# Fitting a minibinder to ribosomal protein uL18

The binder covers a set of strands and loops, flanked by helices rich in arginine and lysine, on large ribosomal subunit protein uL18 from the Patescibacteria group.

Target sequence: MTTKMNKRINSQRRAKRNRAKLELEWTDRPRLSVFISNNHVYGQIIDDKKGVTLVSANDKEIEKTGGKNIEISQKVGELLGQKAKDKKINSVVFDRGAKRYHGRVKALAEGARKELSF

Starting helical minibinder, 78 residues: SMSLLQRLMSSFEDLNEALGYKDFDELSPEEQKHYDAFMEDIIEYEMGYGKEDEALEQRIEDRIEENEEIIEAIEAAQ

Here is the predicted structure of the unmutated complex.
Amino acid sequence: MTTKMNKRINSQRRAKRNRAKLELEWTDRPRLSVFISNNHVYGQIIDDKKGVTLVSANDKEIEKTGGKNIEISQKVGELLGQKAKDKKINSVVFDRGAKRYHGRVKALAEGARKELSF
Amino acid sequence: SMSLLQRLMSSFEDLNEALGYKDFDELSPEEQKHYDAFMEDIIEYEMGYGKEDEALEQRIEDRIEENEEIIEAIEAAQ
């Protein structure tokens, strides 16, 4: 009963997301996406046309010697930007529809801006 | 056809939509616990990507299935 309805709702949700992605930018630029929780910060750059993650970075890749959550998020962004530069990715679309631009999301984005244009 | 990582990330996007794209701090304690565990699975799977680990792959499949049930509960409570 609810399982059948949920599958239809999830399919509609995916279709809405796909339409929104088409409206974000006119270009073929990859998409920068950010996810935050108490214990984790994760950023990825996605080629939506191929459906693949081009680069990603997370908090487990960062040395956490005395660092605060904001500083860790900025370092994740910096690492993400460096990985993107190594793959010749210089410009992205920031996925604003996923998160509000403040706190740790903002910190990651500002770290990535050191190497990425968006 | 989508890879397992692609399916995991799509499932995570479904969760974010069901939660209304709220900031993590605005989630209930139960939602926060699930969200944090989901992110741990994403990170562990991606950092181990390219290594054959059937137990981890099964855990990822279970996460995706569990996520569908949790989304049902979230939406039923709205």

All structures and binding outcomes here are computed, and none is measured. Each candidate is compared with the parent sequence, meaning the best design so far.

## S10A+D36E

Problem: Binder Ser10 grazes target Arg14 and Arg17, while binder Asp36 hydrogen-bonds to target Ser37 and Asn39. What do alanine and glutamate do?

Solution: Computed binding goes up, and both substitutions carry forward. Ala10 has no steady contact. Glu36 adds a hydrogen bond to the target's Asn38 backbone, so longer reach may help, though neither substitution is tested alone.

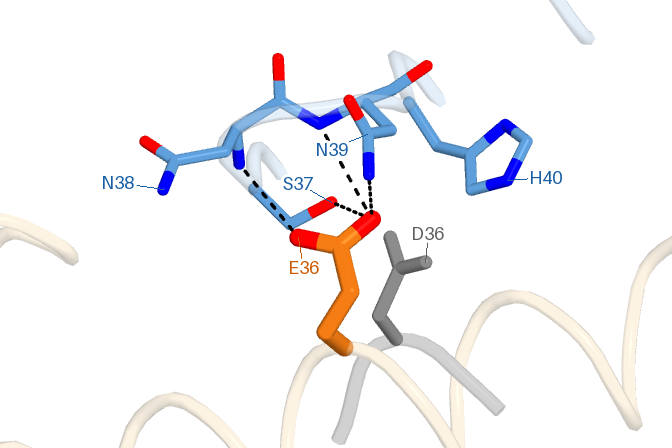
D36E, old side chain gray and new orange, with target Ser37, Asn38, Asn39 and His40 in blue. Throughout, dashed lines are the polar contacts of just the one model drawn; the discussion ignores those that don't recur across predictions.

## E36S+E46R

Problem: Binder Glu36 holds that loop, and binder Glu46 hydrogen-bonds to target Tyr42 and Ser56. How do serine and arginine compare?

Solution: The candidate ranks far worse. Ser36 only brushes target Ser37, whereas Arg46 keeps its partners. Losing the loop bonds is a likely cause, perhaps compounded by positive charge facing a basic target.

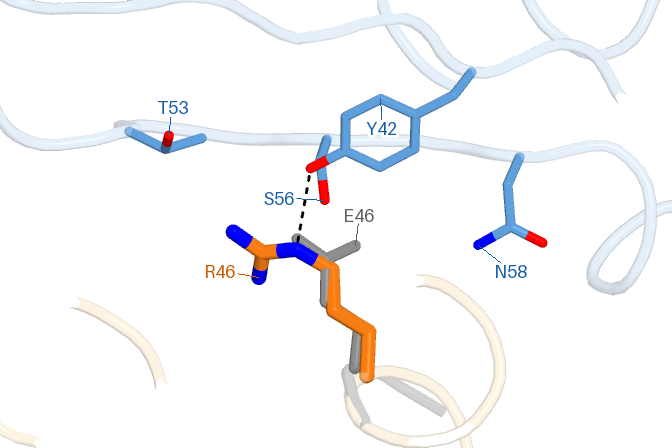
E46R with target Tyr42, Ser56 and Asn58.

## I43V

Problem: Ile43, in the binder's second helix, rests against target His40, Asn58 and Lys60. What happens with valine, one carbon smaller?

Solution: Predicted affinity is higher, and Val43 joins the parent sequence. It touches the same residues, while binder Asp14 gains a salt bridge to target Arg17. Less bulk may let the binder settle more comfortably.

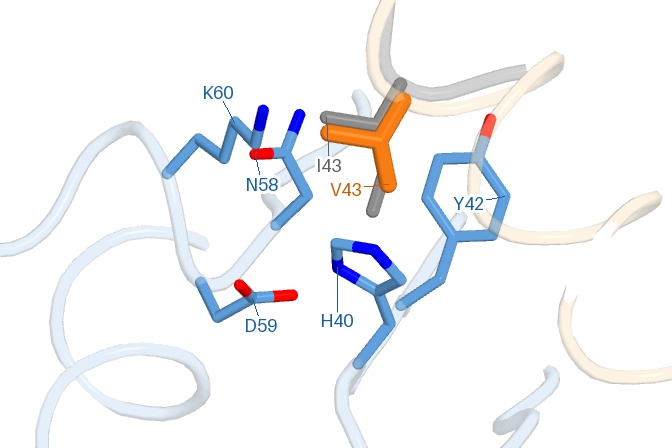
I43V with target His40, Asn58 and Lys60.

## M47Q+E68D

Problem: Binder Met47 lies against target Lys60 and Glu61, and binder Glu68 skims the target helix around Asn10. What follows from glutamine and aspartate?

Solution: This pair is predicted to bind worse. Asp68 hydrogen-bonds to target Asn10, but Gln47 retains only target Lys60. The lost packing may outweigh the new bond.

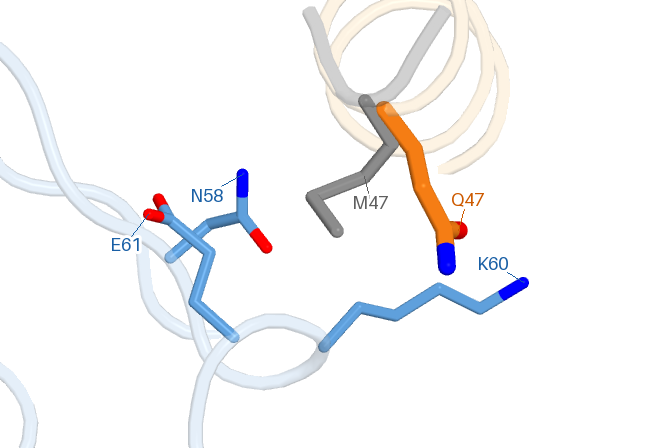
M47Q with target Asn58, Lys60 and Glu61.

## E17K+E72Y

Problem: Binder Glu17 forms salt bridges with target Arg13 and Arg17, and binder Glu72 contacts target Met1 and Asn6. How do lysine and tyrosine fare?

Solution: Computed binding goes down sharply. Neither finds a steady contact, and the binder shifts. Reversing a charge beside arginines plausibly hurts, although the tyrosine may contribute.

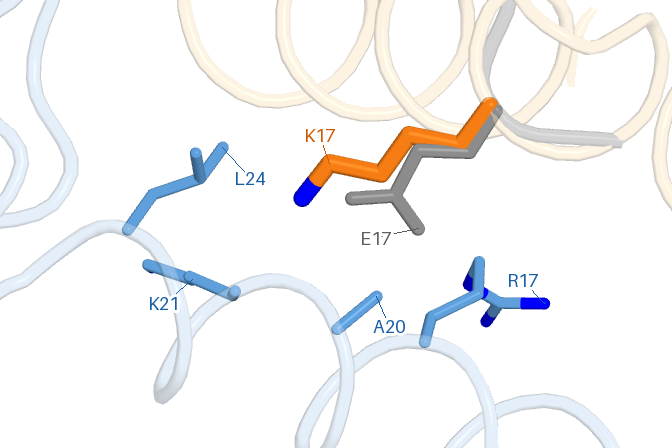
E17K with target Arg17 and Lys21, the old binder overlaid on the new pose.

## F24G+Y35W

Problem: Binder Phe24, in a loop, leans on target Ser37 and Asn38, while binder Tyr35 lightly touches target Phe35, Ile36 and Ser37. What do glycine and tryptophan bring?

Solution: The candidate comes out far behind in the prediction. No reliable placement emerges, so contacts cannot explain why. Glycine may loosen the loop, or tryptophan may crowd the interface.

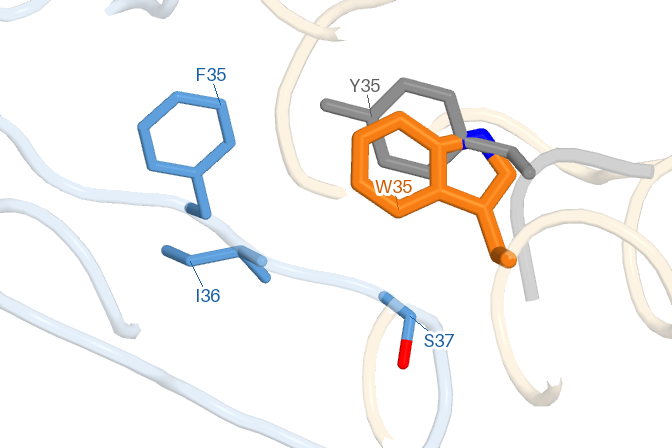
Y35W with target Phe35, Ile36 and Ser37.

## D23Y+E68I

Problem: Binder Asp23 pairs with target Arg100, and binder Glu68 makes only glancing contacts. What if they become tyrosine and isoleucine?

Solution: Predicted affinity is much lower. Tyr23 lies along target Ala98, Lys99 and Arg100, and Ile68 has no lasting partner. The binder moves and its Asp14 loses its salt bridges, suggesting that the new packing cannot replace charge pairing.

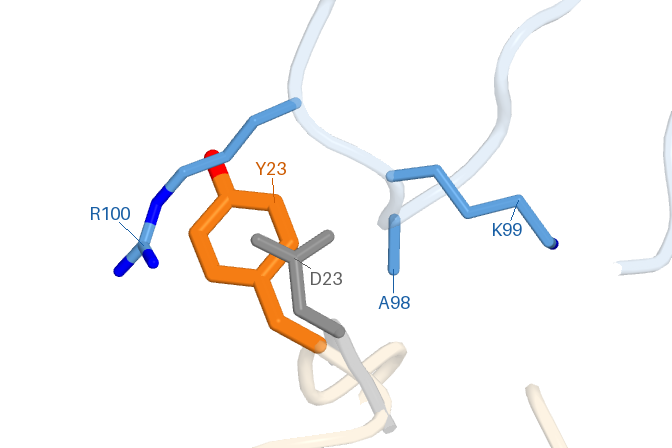
D23Y with target Ala98, Lys99 and Arg100, the old binder overlaid on the new pose.

## E17R+E40R

Problem: Binder Glu17 pairs with target arginines, while binder Glu40 bonds to target His40 and Lys60. What does arginine at both positions do?

Solution: The result ranks far worse. In a shifted pose, binder Arg17 sits near target Arg31, and binder Arg40 hardly reaches target His40. Repulsion between positive charges is the likely reason.

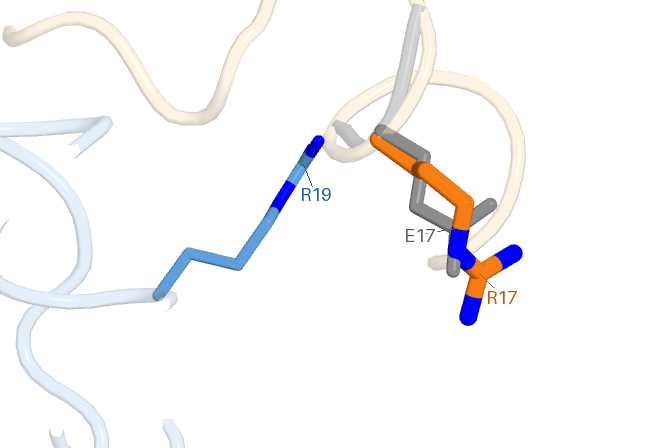
E17R with target Arg19, the old binder overlaid on the new pose.

## E40D

Problem: Binder Glu40 has a hydrogen bond to target His40 and a salt bridge to target Lys60. Does shortening it to aspartate matter?

Solution: Computed binding is about unchanged, and the parent sequence stays. Asp40 keeps only the hydrogen bond, so this salt bridge appears dispensable.

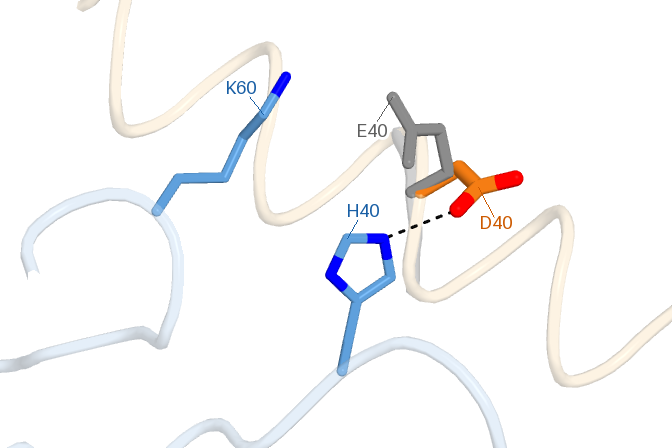
E40D with target His40 and Lys60.

## F24L

Problem: The ring of binder Phe24 covers target Ser37 and Asn38. How does leucine compare?

Solution: It is predicted to bind worse. Leu24 keeps both contacts and adds target Ile36, but binder Asp23 and Glu26 lose their salt bridges to target Arg100. The ring may help position this acidic loop.

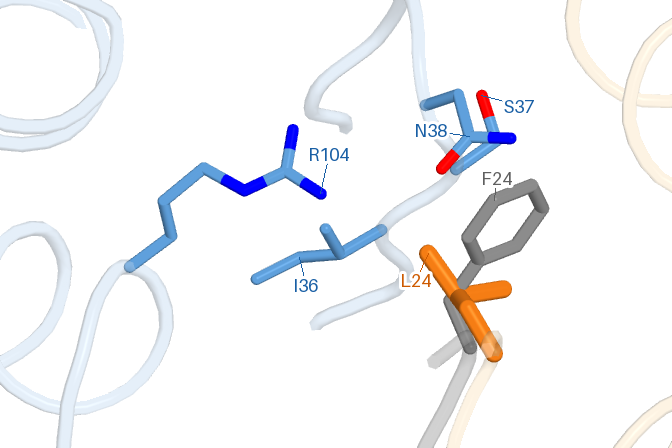
F24L with target Ile36, Ser37 and Asn38.

## M47Q

Problem: Binder Met47 spans target Lys60 and Glu61. What does glutamine do alone?

Solution: Computed binding goes down steeply. Gln47 scarcely meets either residue, and the binder's first helix loses salt bridges. Methionine probably suits the nonpolar stems of these charged side chains better. The milder loss with M47Q+E68D suggests that Asp68 partly compensates there.

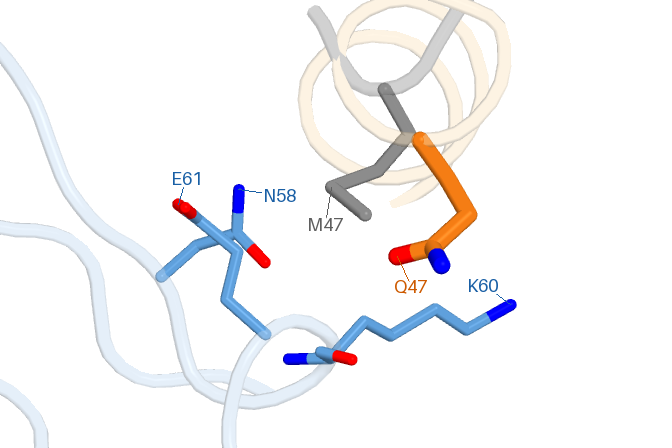
M47Q with target Asn58, Lys60 and Glu61.

## F12Y

Problem: Phe12, in the binder's first helix, sits against target Phe35. What does tyrosine's added hydroxyl change?

Solution: Predicted affinity is far lower, and no dependable pose emerges. One possibility is that the hydroxyl finds neither room nor a hydrogen-bond partner in this nonpolar patch.

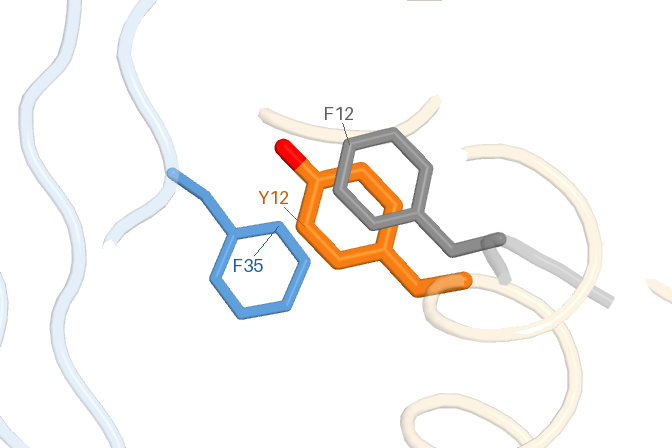
F12Y with target Phe35.

## E36D+V43I

Problem: Binder Glu36 engages target Ser37 through Asn39, and binder Val43 meets target His40, Asn58 and Lys60. What if both revert while Ala10 stays?

Solution: The candidate ranks much worse. Asp36 lacks the bond to the target's Asn38 backbone, and Ile43 adds bulk against the same partners. Ala10 alone therefore seems unable to sustain the earlier gains.

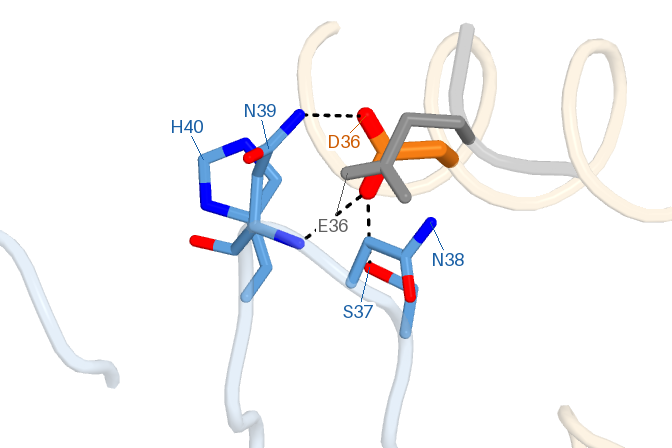
E36D with target Ser37, Asn38 and Asn39.

## E40D+M47Q

Problem: Binder Glu40 and Met47 both contact target Lys60. How do aspartate and glutamine behave together?

Solution: They come out far behind in the prediction. Asp40 bonds only to target His40, and Gln47 makes faint contacts. Given the single substitutions, glutamine probably accounts for most of the loss.

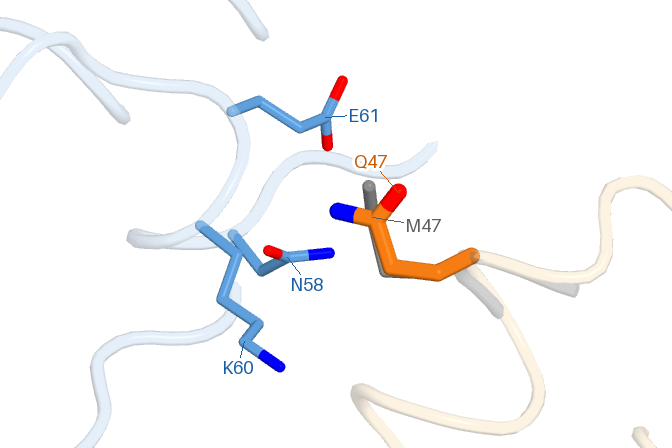
M47Q with target Asn58, Lys60 and Glu61, the old binder overlaid on the new pose.

## N16R+E72P

Problem: Binder Asn16 touches target Phe35, and Glu72, in the binder's third helix, contacts target Met1 and Asn6. What do arginine and proline do?

Solution: The candidate is predicted to bind better and becomes the parent sequence. Arg16 still meets target Phe35, and Pro72 rests on target Asn6. Binder Met9 gains packing against target Phe35, and binder Glu65 pairs with target Lys7. Proline often disrupts helices, but a local adjustment may help here; neither substitution can be credited separately.

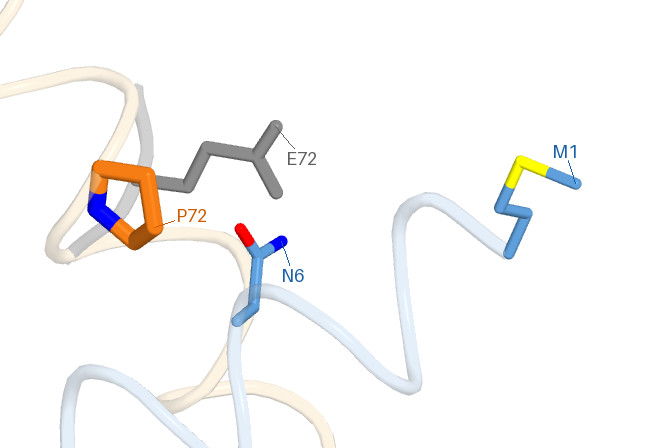
E72P with target Met1 and Asn6.

## E13M+M47K

Problem: Binder Glu13 forms salt bridges with target Arg17 and Lys21, while binder Met47 covers target Lys60 and Glu61. How do methionine and lysine fare?

Solution: Predicted affinity is much lower. Met13 touches target Arg17 and Phe35 without pairing charges, and Lys47 brings a positive charge beside target Lys60. Both plausibly weaken the electrostatic match.

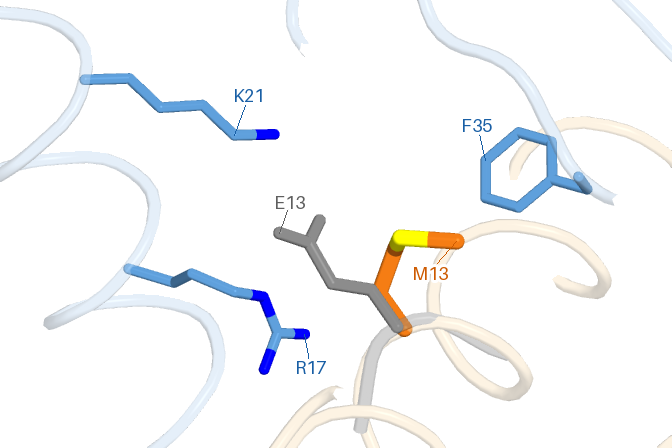
E13M with target Arg17, Lys21 and Phe35.

## V43Y

Problem: Binder Val43 sits among target His40, Asn58 and Lys60. What happens with tyrosine?

Solution: It ranks far worse, with no trustworthy arrangement of the complex. Since valine also beats isoleucine, the space is probably too small for a ring.

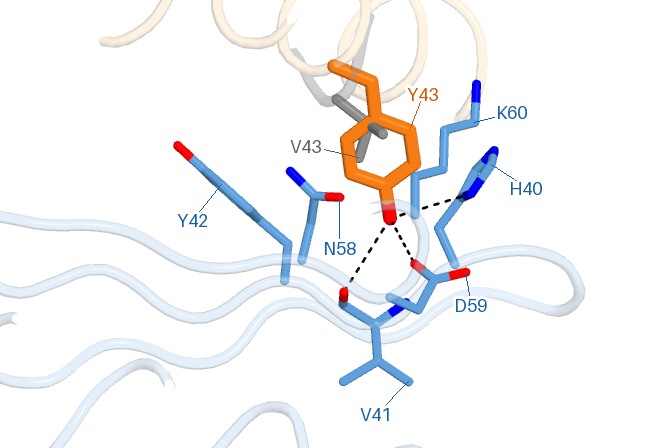
V43Y with target His40, Tyr42, Asn58 and Lys60.

## What this target wants

The best design carries S10A+N16R+D36E+I43V+E72P and is predicted to bind far better than the start.

Final sequence: SMSLLQRLMASFEDLREALGYKDFDELSPEEQKHYEAFMEDIVEYEMGYGKEDEALEQRIEDRIEENEEIIPAIEAAQ

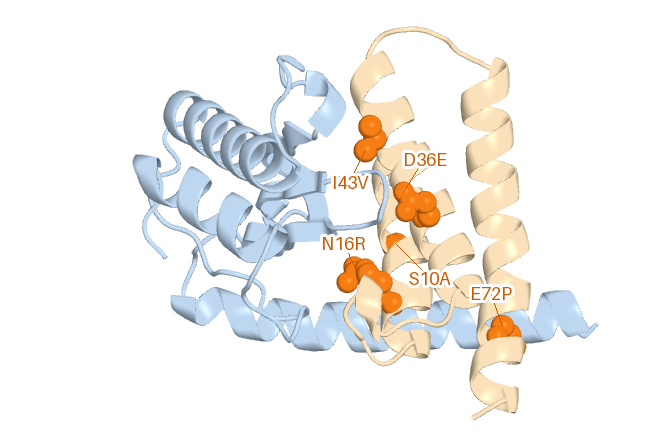
The final complex, target pale blue and binder pale orange, with side chains that differ from the start as orange spheres.

The predictions favor closely fitted nonpolar side chains on the binder: Phe12 against target Phe35, Phe24 on the target's Ser37 loop, a small Val43 beside target His40, and Met47 along target Lys60 and Glu61. Binder Met39 and Ile42 also pack against the strands but are untested.

Around these, the favored binder is acidic. Its Glu36 reaches the target's loop backbone, its Glu13, Asp14 and Glu17 face the basic helix, and its Asp23 and Glu26 pair with target Arg100, although much of this evidence comes from paired substitutions. Binder position 40 accepts either acid, and binder Arg16 and Pro72 are supported only together.

The predictions argue against tyrosine at binder position 12, leucine at 24, extra bulk at 43, glutamine at 47, and positive charges placed directly opposite the target's arginines and lysines.